# Substitutions in a minibinder against translationally-controlled tumor protein homolog

A binding site made largely of loops poses a mixed chemical problem: a partner must cover small nonpolar patches while satisfying the exposed backbone and charged side chains around them. The site considered here, on translationally-controlled tumor protein homolog from Amniota, placed a methionine and a proline among amide, hydroxyl and acidic groups. All structures and binding outcomes below were computed, and none was measured experimentally.

Target sequence: MIIYRDCISQDEMFSDIYKITEVANGLCLEVEGKMVSRKEGEIDDALIGGNASAEGPEGDGTEATVITGVDIVMNHHLQETSFTKESYKKYIKDYMKSIKARLEETKPERVKPFMTGAAEQVKHILGNFKNYQFFVGENMNPDGMVGLLDFREDGVTPYMIFFKDGLEMEKC

Starting binder, 65 residues: QPPVSDEEVMEALRQIHRVFIRMRRRGASEAELERARQLYRRMQAAYGNPAGYYRAKATLDRLAQ

Predicted structure:
């Protein structure tokens, strides 16, 4: 199993259980997910290691609560955030500088392709800004990676876009 | 309310991140963690919105104590 971690936050963003395609000439990974519906109790698998009897019925109410969402987001505890176009421009400028600095130390041959490709990708993102939802990792590090969520033309198949140069692969 | 720079919002977001990490390390309840997540989303929406910033900042200052 391969885990893809944000190289800045170390948050797990996704794994190799999804269909992953390189896009934007290898600059980005496109991760295809699916819409899932889960009962709130089924999501509480973490209770295996906790004191389930002490929690009581708090948060589950009197009837089963069904939570519907993107499997990638739910499985890796990605947190939705929001941007204006102006705040995204500020964020992405700082993010690109952070990734550039890391590439200068680890893969200097990637610096120019990343910076050129990322600038083009940012133009595309800003041109389609209303179509994206934005997600950060579980720990909400504002300097870390932001994944973009969009849907295929069928309106029901979700996919997420991540900068490949911002990811570290971990074999488990 | 005084004007708020983008950098002030970004620094507040970093403070919320630090509070959230501290809460997780202390074993805070899921309800407490969700309050920090909601605060993060409110602060992210506060760019160009001084009233929203100061309201979220007051909540942040209480959580950071």
């Amino acid at each position: 199993m391969i885990i893809y971690r944000d190289c800045i936050s170390q948050d797990e963003m996704f794994s190799d259980i999804y269909k992953i395609t390189e896009v934007a000439n290898g600059l980005c990974l496109e991760v295809e997910g699916k819409m899932v519906s889960r009962k709130e109790g089924e999501i509480d698998d973490a209770l295996i290691g906790g004191n389930a009897s002490a929690e009581g019925p708090e948060g589950d109410g009197t009837e089963a609560t069904v939570i519907t969402g993107v499997d990638i987001v739910m499985n890796h505890h990605l947190q939705e955030t929001s941007f204006t176009k102006e705040s995204y421009k500020k964020y992405i400028k700082d993010y690109m500088k952070s990734i550039k600095a890391r590439l200068e130390e680890t893969k200097p041959e990637r610096v120019k392709p990343f910076m050129t490709g990322a600038a083009e990708q940012v133009k595309h993102i800003l041109g389609n800004f209303k179509n994206y939802q934005f997600f950060v990792g579980e720990n909400m590090n504002p300097d870390g990676m932001v994944g973009l969520l969009d849907f295929r033309e069928d309106g029901v198949t979700p996919y997420m876009i991540f900068f490949k140069d911002g990811l570290e692969m971990e074999k488990c | 309310q005084p004007p708020v720079s983008d950098e002030e919002v970004m620094e507040a977001l970093r403070q919320i991140h630090r509070v959230f990490i501290r809460m997780r390390r202390r074993g805070a309840s899921e309800a407490e963690l969700e309050r920090a997540r909601q605060l993060y989303r409110r602060m992210q929406a506060a760019y160009g919105n001084p009233a929203g910033y100061y309201r979220a900042k007051a909540t942040l200052d209480r959580l950071a104590q």

In the starting model, helix 1 of the binder lay along the target loop from E138 to D143, with binder H17 contacting N139 through P142. Helix 2 and the loop after it reached target Q79, S82 and S87, with helix 2 also meeting M140 and P142. Each design carried one substitution in the current lead and was compared with that lead, initially the starting binder.

(1) Y47F removed the hydroxyl from a tyrosine in the binder loop that rested against target S87. The variant was predicted to perform far better than the starting binder and became the current lead. F47 kept the S87 contact, and binder Q44 gained a hydrogen bond to target T81. The hydroxyl may have been costly to shield from water without a partner.

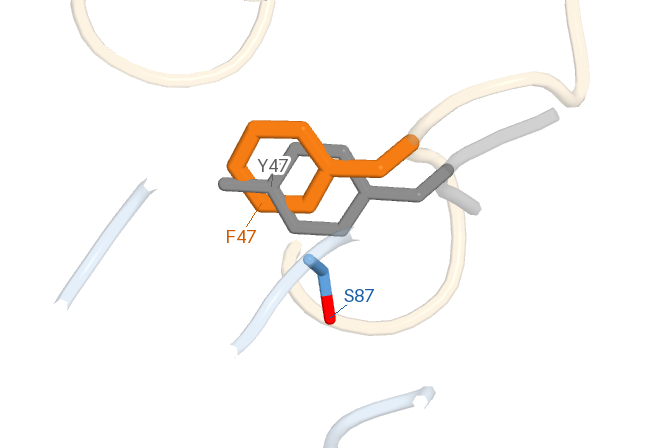
Y47F beside target S87, with the old side chain in gray, the new one in orange and target residues in blue. Each close-up shows one of several predicted models, with close polar atoms joined by dashes; the discussion ignores those that don't recur across predictions.

(2) A36W placed tryptophan in helix 2, where alanine had only grazed target M140. The substitution greatly weakened predicted binding. Despite its size, W36 also made only marginal contact with M140. The contacts did not explain the loss, although the indole may have crowded the binder's own helices.

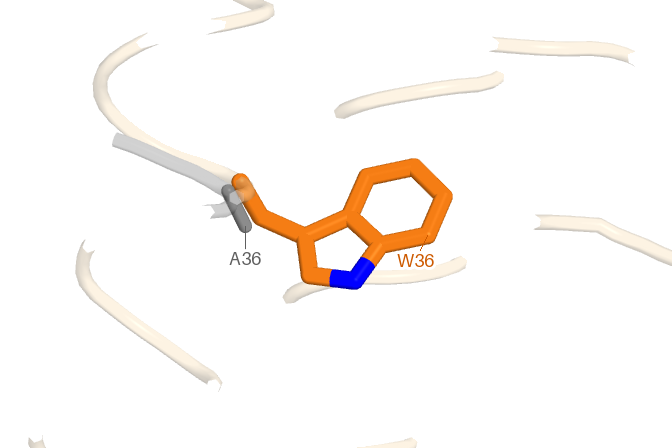
A36W, with no target residue near enough to be drawn.

(3) R14K altered a helix 1 arginine that lay against target P142 and formed a salt bridge with D143. The computed result was a large loss. K14 could not be placed with confidence, so its contacts were unknown. Positive charge alone appeared insufficient, perhaps because lysine lacks the reach and the broad hydrogen-bonding edge of arginine.

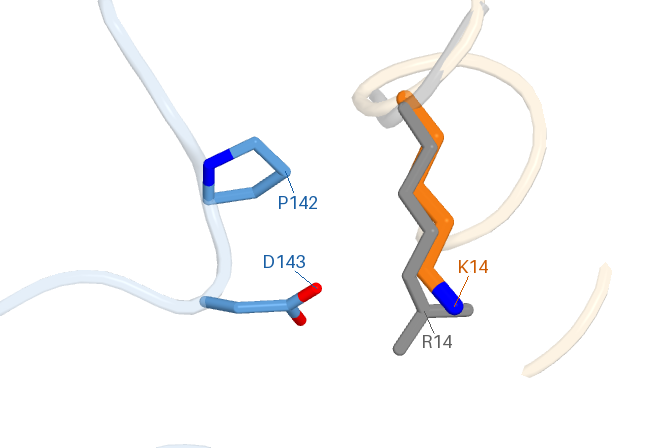
R14K with target P142 and D143.

(4) Q44D introduced an acid in helix 2, where glutamine had hydrogen-bonded to target T81 and touched S82 and F83. This binder was modelled as weaker than the current lead. D44 kept the T81 bond and S82 contact and bonded to the S82 backbone, but no longer reached F83. The cost of partly burying a carboxylate may have outweighed the added bond.

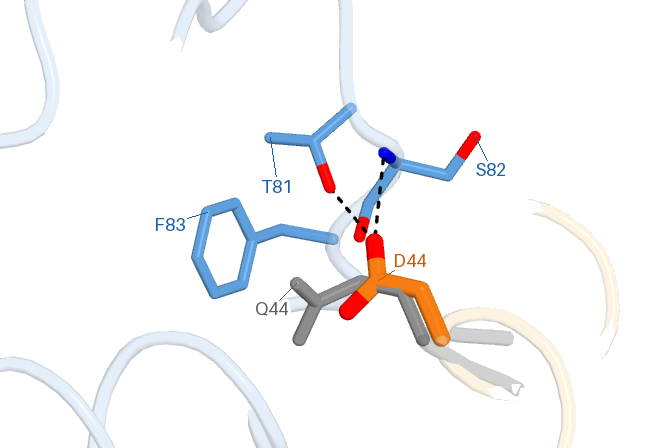
Q44D with target T81, S82 and F83.

(5) L13I exchanged a helix 1 leucine, in contact with target P142, for its isomer. Against the target, the variant was predicted to fare far worse than the current lead. I13 still met P142, but the binder shifted, and its H17, Y40 and Q44 lost packing against target N139, P142 and F83, respectively. Branching closer to the backbone probably changed how the helix was seated.

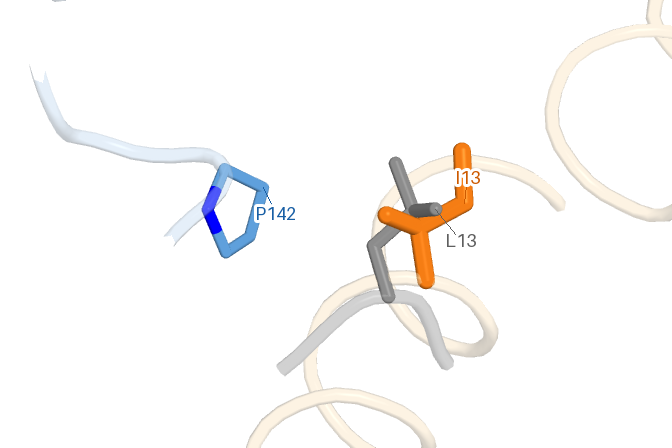
L13I beside target P142.

(6) R24K changed the helix 1 arginine that formed a salt bridge with target E138 and a hydrogen bond with N139. The substitution strengthened predicted binding and joined Y47F in the current lead. K24 made the same two interactions, so the contacts offered no clear reason for the gain.

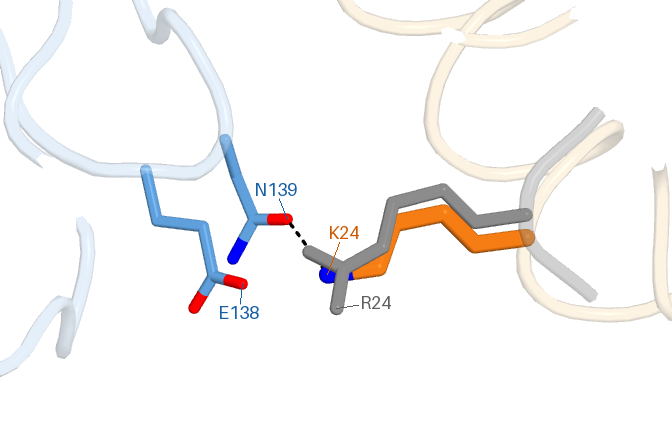
R24K with target E138 and N139.

(7) L13W put a large aromatic ring in place of the helix 1 leucine that touched target P142. The predicted outcome was a loss. W13 reached target T81, F83, V136 and P142 and hydrogen-bonded to the M140 backbone. The binder moved, however, gaining some contacts elsewhere while losing the R14 salt bridge to target D143 and the packing of M10 and Y40 against target P142. Together with L13I, this suggested that leucine supported a placement worth more than added local contact.

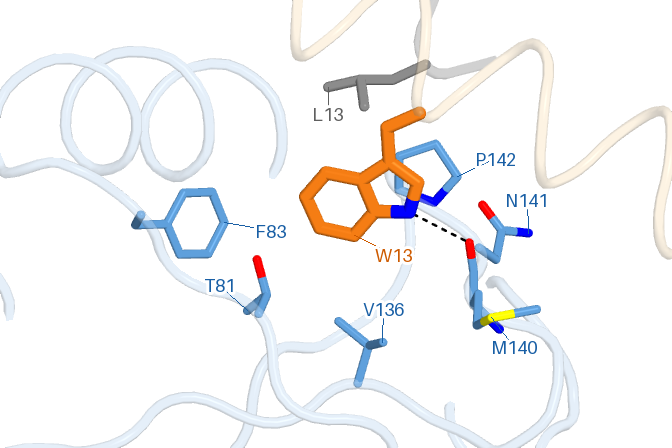
L13W among target T81, F83, V136, M140, N141 and P142.

(8) F20Y added a hydroxyl to the helix 1 ring that covered target N139 and M140. The resulting binder was computed to be weaker than the current lead. Y20 covered the same residues without forming a hydrogen bond to the target, so its hydroxyl may have given up water for no return.

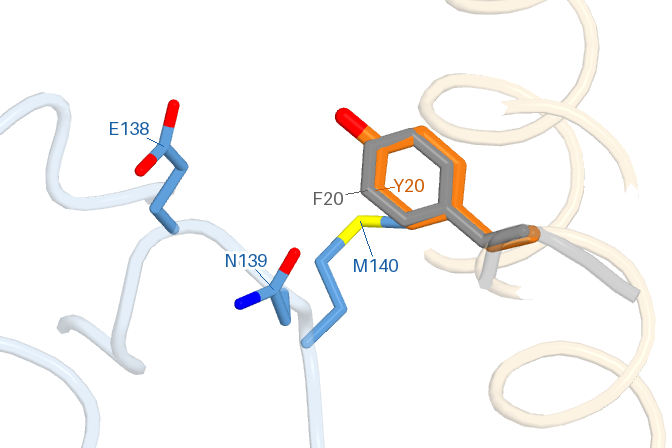
F20Y with target E138, N139 and M140.

(9) M10V shortened a helix 1 side chain that reached target P142. The variant was predicted to perform on par with the current lead and was not retained. V10 had no persistent contact with the target, while binder D6 came to rest against target K90. The methionine contact was apparently either dispensable or offset by this new one.

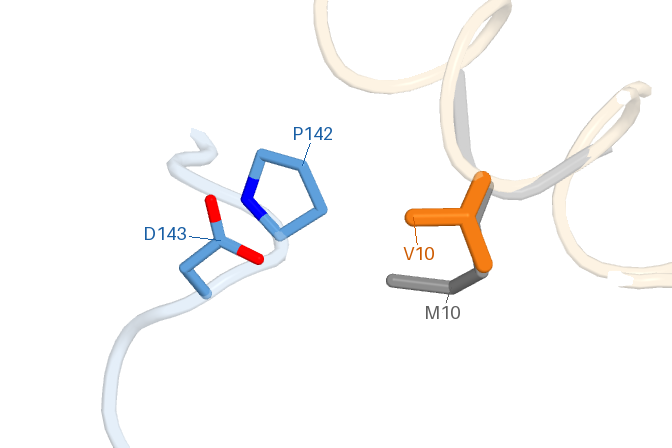
M10V with target P142 and D143.

(10) R14Y replaced the helix 1 arginine that packed against target P142 and D143 and paired with the D143 charge. The substitution sharply weakened modelled binding. Y14 touched both residues and hydrogen-bonded to D143, but could not form a salt bridge. Binder E7 also lost its salt bridge to target K90, and binder M10 its contact with P142. Read alongside R14K, the result implied that both the charge and the shape of arginine mattered.

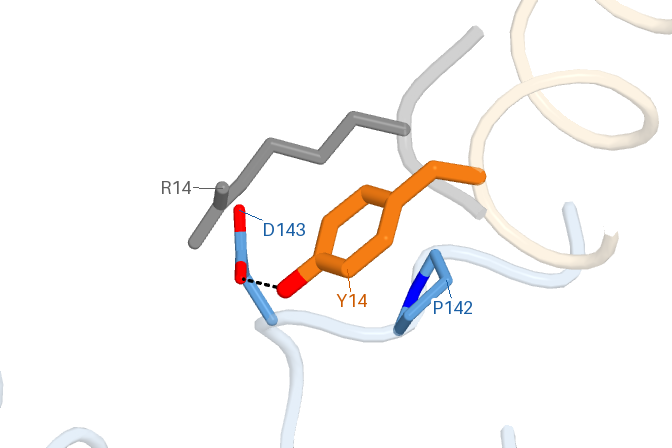
R14Y with target P142 and D143.

(11) F20W enlarged the helix 1 ring lying over target N139 and M140. The prediction for this design was a loss in binding. W20 preserved both contacts and added a hydrogen bond to N139, which left the decline unexplained by contacts alone. As with tyrosine, a larger and more polar ring may have fitted less well.

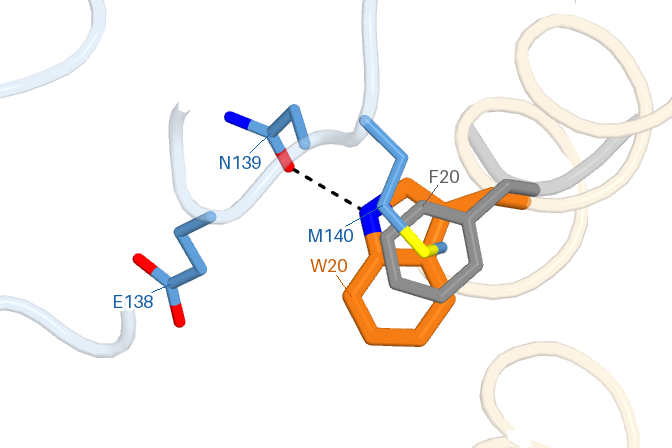
F20W with target E138, N139 and M140.

(12) F47L put an aliphatic side chain at the binder loop position where phenylalanine met target S87. With leucine, the binder was expected to bind more weakly than the current lead. L47 still touched S87, but binder M10 lost contact with target P142. Since phenylalanine outranked both leucine and tyrosine, the position seemed to prefer a flat, wholly nonpolar ring.

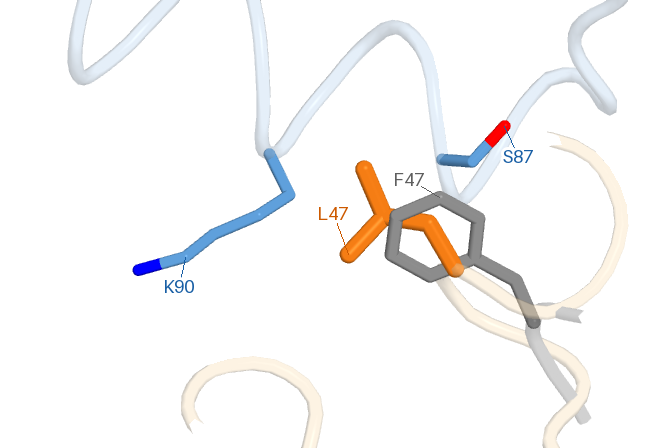
F47L with target S87 and K90.

(13) K24I removed the helix 1 amine that paired with target E138 and hydrogen-bonded to N139. In the prediction, the variant performed worse than the current lead. I24 made neither interaction and only brushed N139. A new hydrogen bond from binder H17 to the target M140 backbone apparently did not compensate for the missing charge and donor.

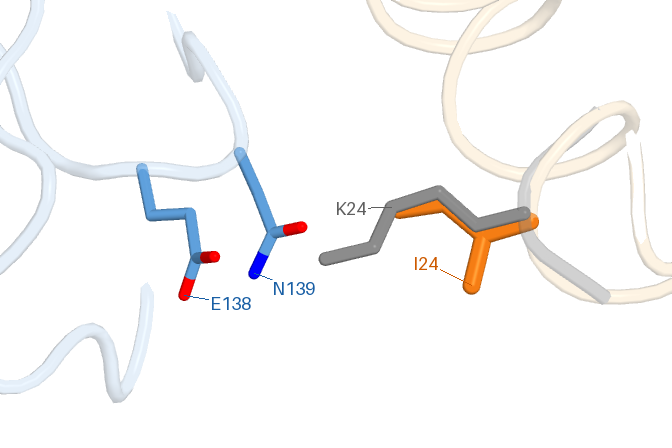
K24I with target E138 and N139.

(14) Q44S shortened the helix 2 glutamine, which at this stage bonded to target T81 and touched F83. The substitution strengthened computed binding and was carried into the current lead. S44 sat against T81 and formed hydrogen bonds with target S82 that involved both backbone and side-chain groups. Binder D6, Y40 and F47 gained contacts with target S87, V136 and F83, respectively, although binder R41 lost a hydrogen bond to target Q79. A small, neutral side chain probably let the surfaces settle closer together.

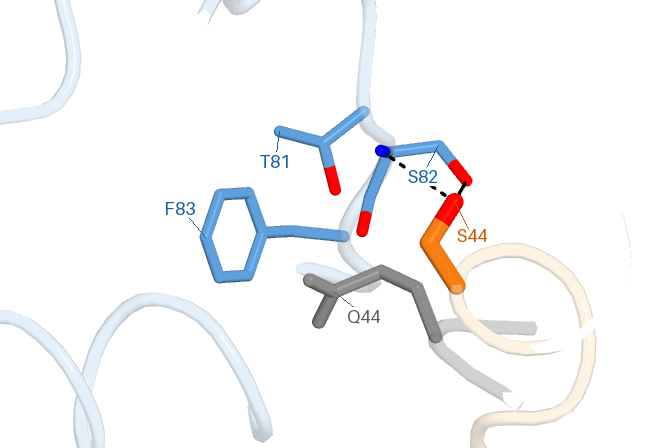
Q44S with target T81, S82 and F83.

(15) F20R introduced a flexible cation in helix 1, in place of the ring over target N139 and M140. The computed outcome was a large loss. R20 hydrogen-bonded to N139 and touched M140, but neither it nor binder I21 packed against N139, and binder K24 lost its salt bridge to target E138. A second positive charge one turn from K24 may have disturbed that pairing, compounding the removal of the ring.

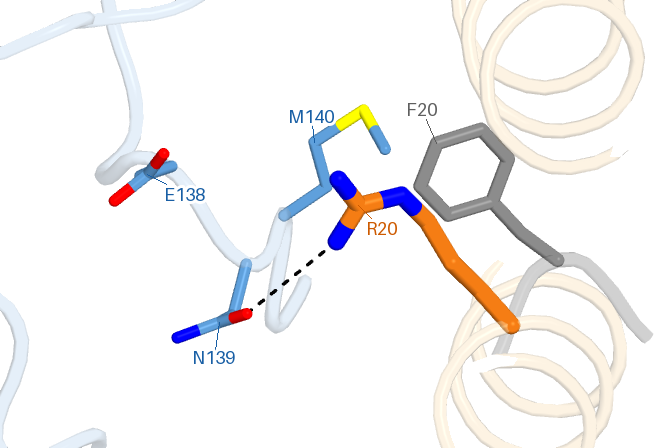
F20R with target E138, N139 and M140.

(16) S44Y placed a phenol in helix 2, where serine had touched target T81 and bonded to S82. This binder was predicted to be much weaker than the current lead. Y44 lay against target T81 and F83 but made no bonds to S82. Binder K24 lost its salt bridge, and binder R37 and F47 lost contact with target Q79 and F83, respectively. The bulky ring plausibly obstructed the close fit that serine allowed.

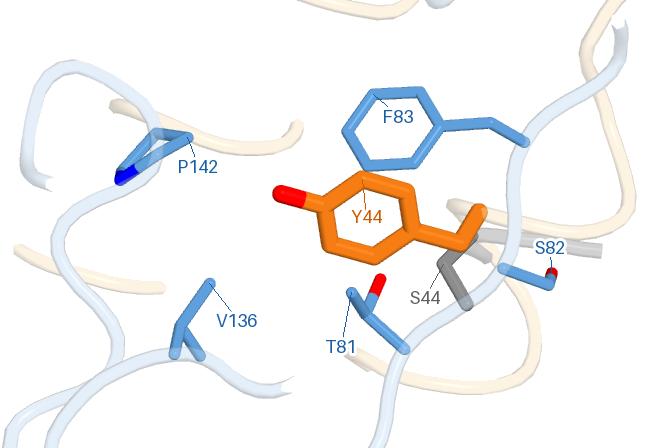
S44Y among target T81, S82, F83, V136 and P142.

(17) A45R lengthened a helix 2 residue that made only glancing contact with target S82. The variant's predicted performance was comparable to that of the current lead, which was kept. R45 likewise scarcely engaged S82, while neighboring binder S44 traded some of its hydrogen bonds to S82 for packing. The arginine probably pointed mostly toward solvent.

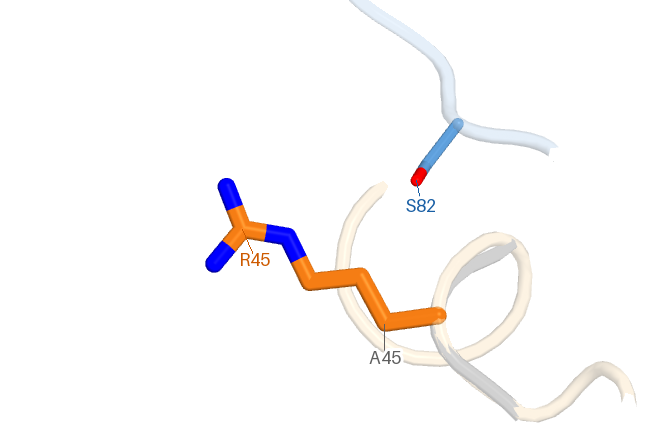
A45R beside target S82.

The best binder overall was design 14, which combined Y47F, R24K and Q44S. It was predicted to bind far better than the starting binder, and its interface was modelled with confidence.

Final binder: QPPVSDEEVMEALRQIHRVFIRMKRRGASEAELERARQLYRRMSAAFGNPAGYYRAKATLDRLAQ

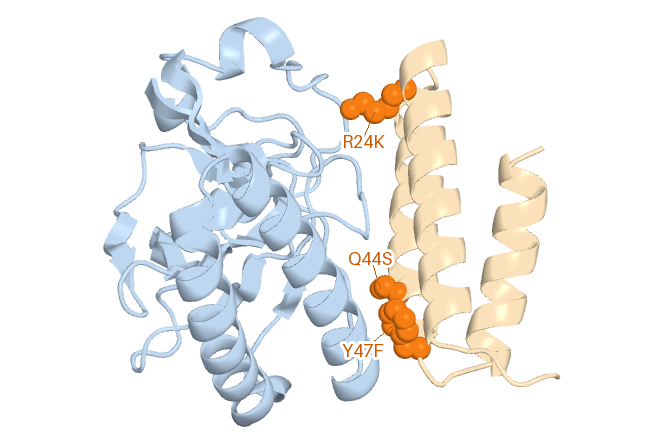
The final complex, with the target in pale blue, the binder in pale orange and side chains that differ from the start as orange spheres.

Taken together, the predictions favored a helix that covered target N139 to P142 and offered a positive charge to the acid at each end. Target D143 was best served by arginine at binder position 14, and target E138 by lysine at position 24, so the two cations were not interchangeable. For packing, leucine was preferred at binder position 13, against P142, and phenylalanine at position 20, against N139 and M140. Binder H17, I21, R37 and Y40 also contacted this loop but were not varied. Along target T81 to S87, the models favored a small, neutral hydrogen-bonding residue, serine, at binder position 44 and a nonpolar ring, phenylalanine, at position 47.

Binder positions 10 and 45 each tolerated the one substitution tried. The predictions argued against tryptophan at 36, an acid or a bulky ring at 44, isoleucine or tryptophan at 13, larger or more polar residues at 20, and removal of the charge at 14 or 24. Added local contacts did not reliably improve predicted binding, particularly when they came at the expense of a salt bridge to target E138 or D143.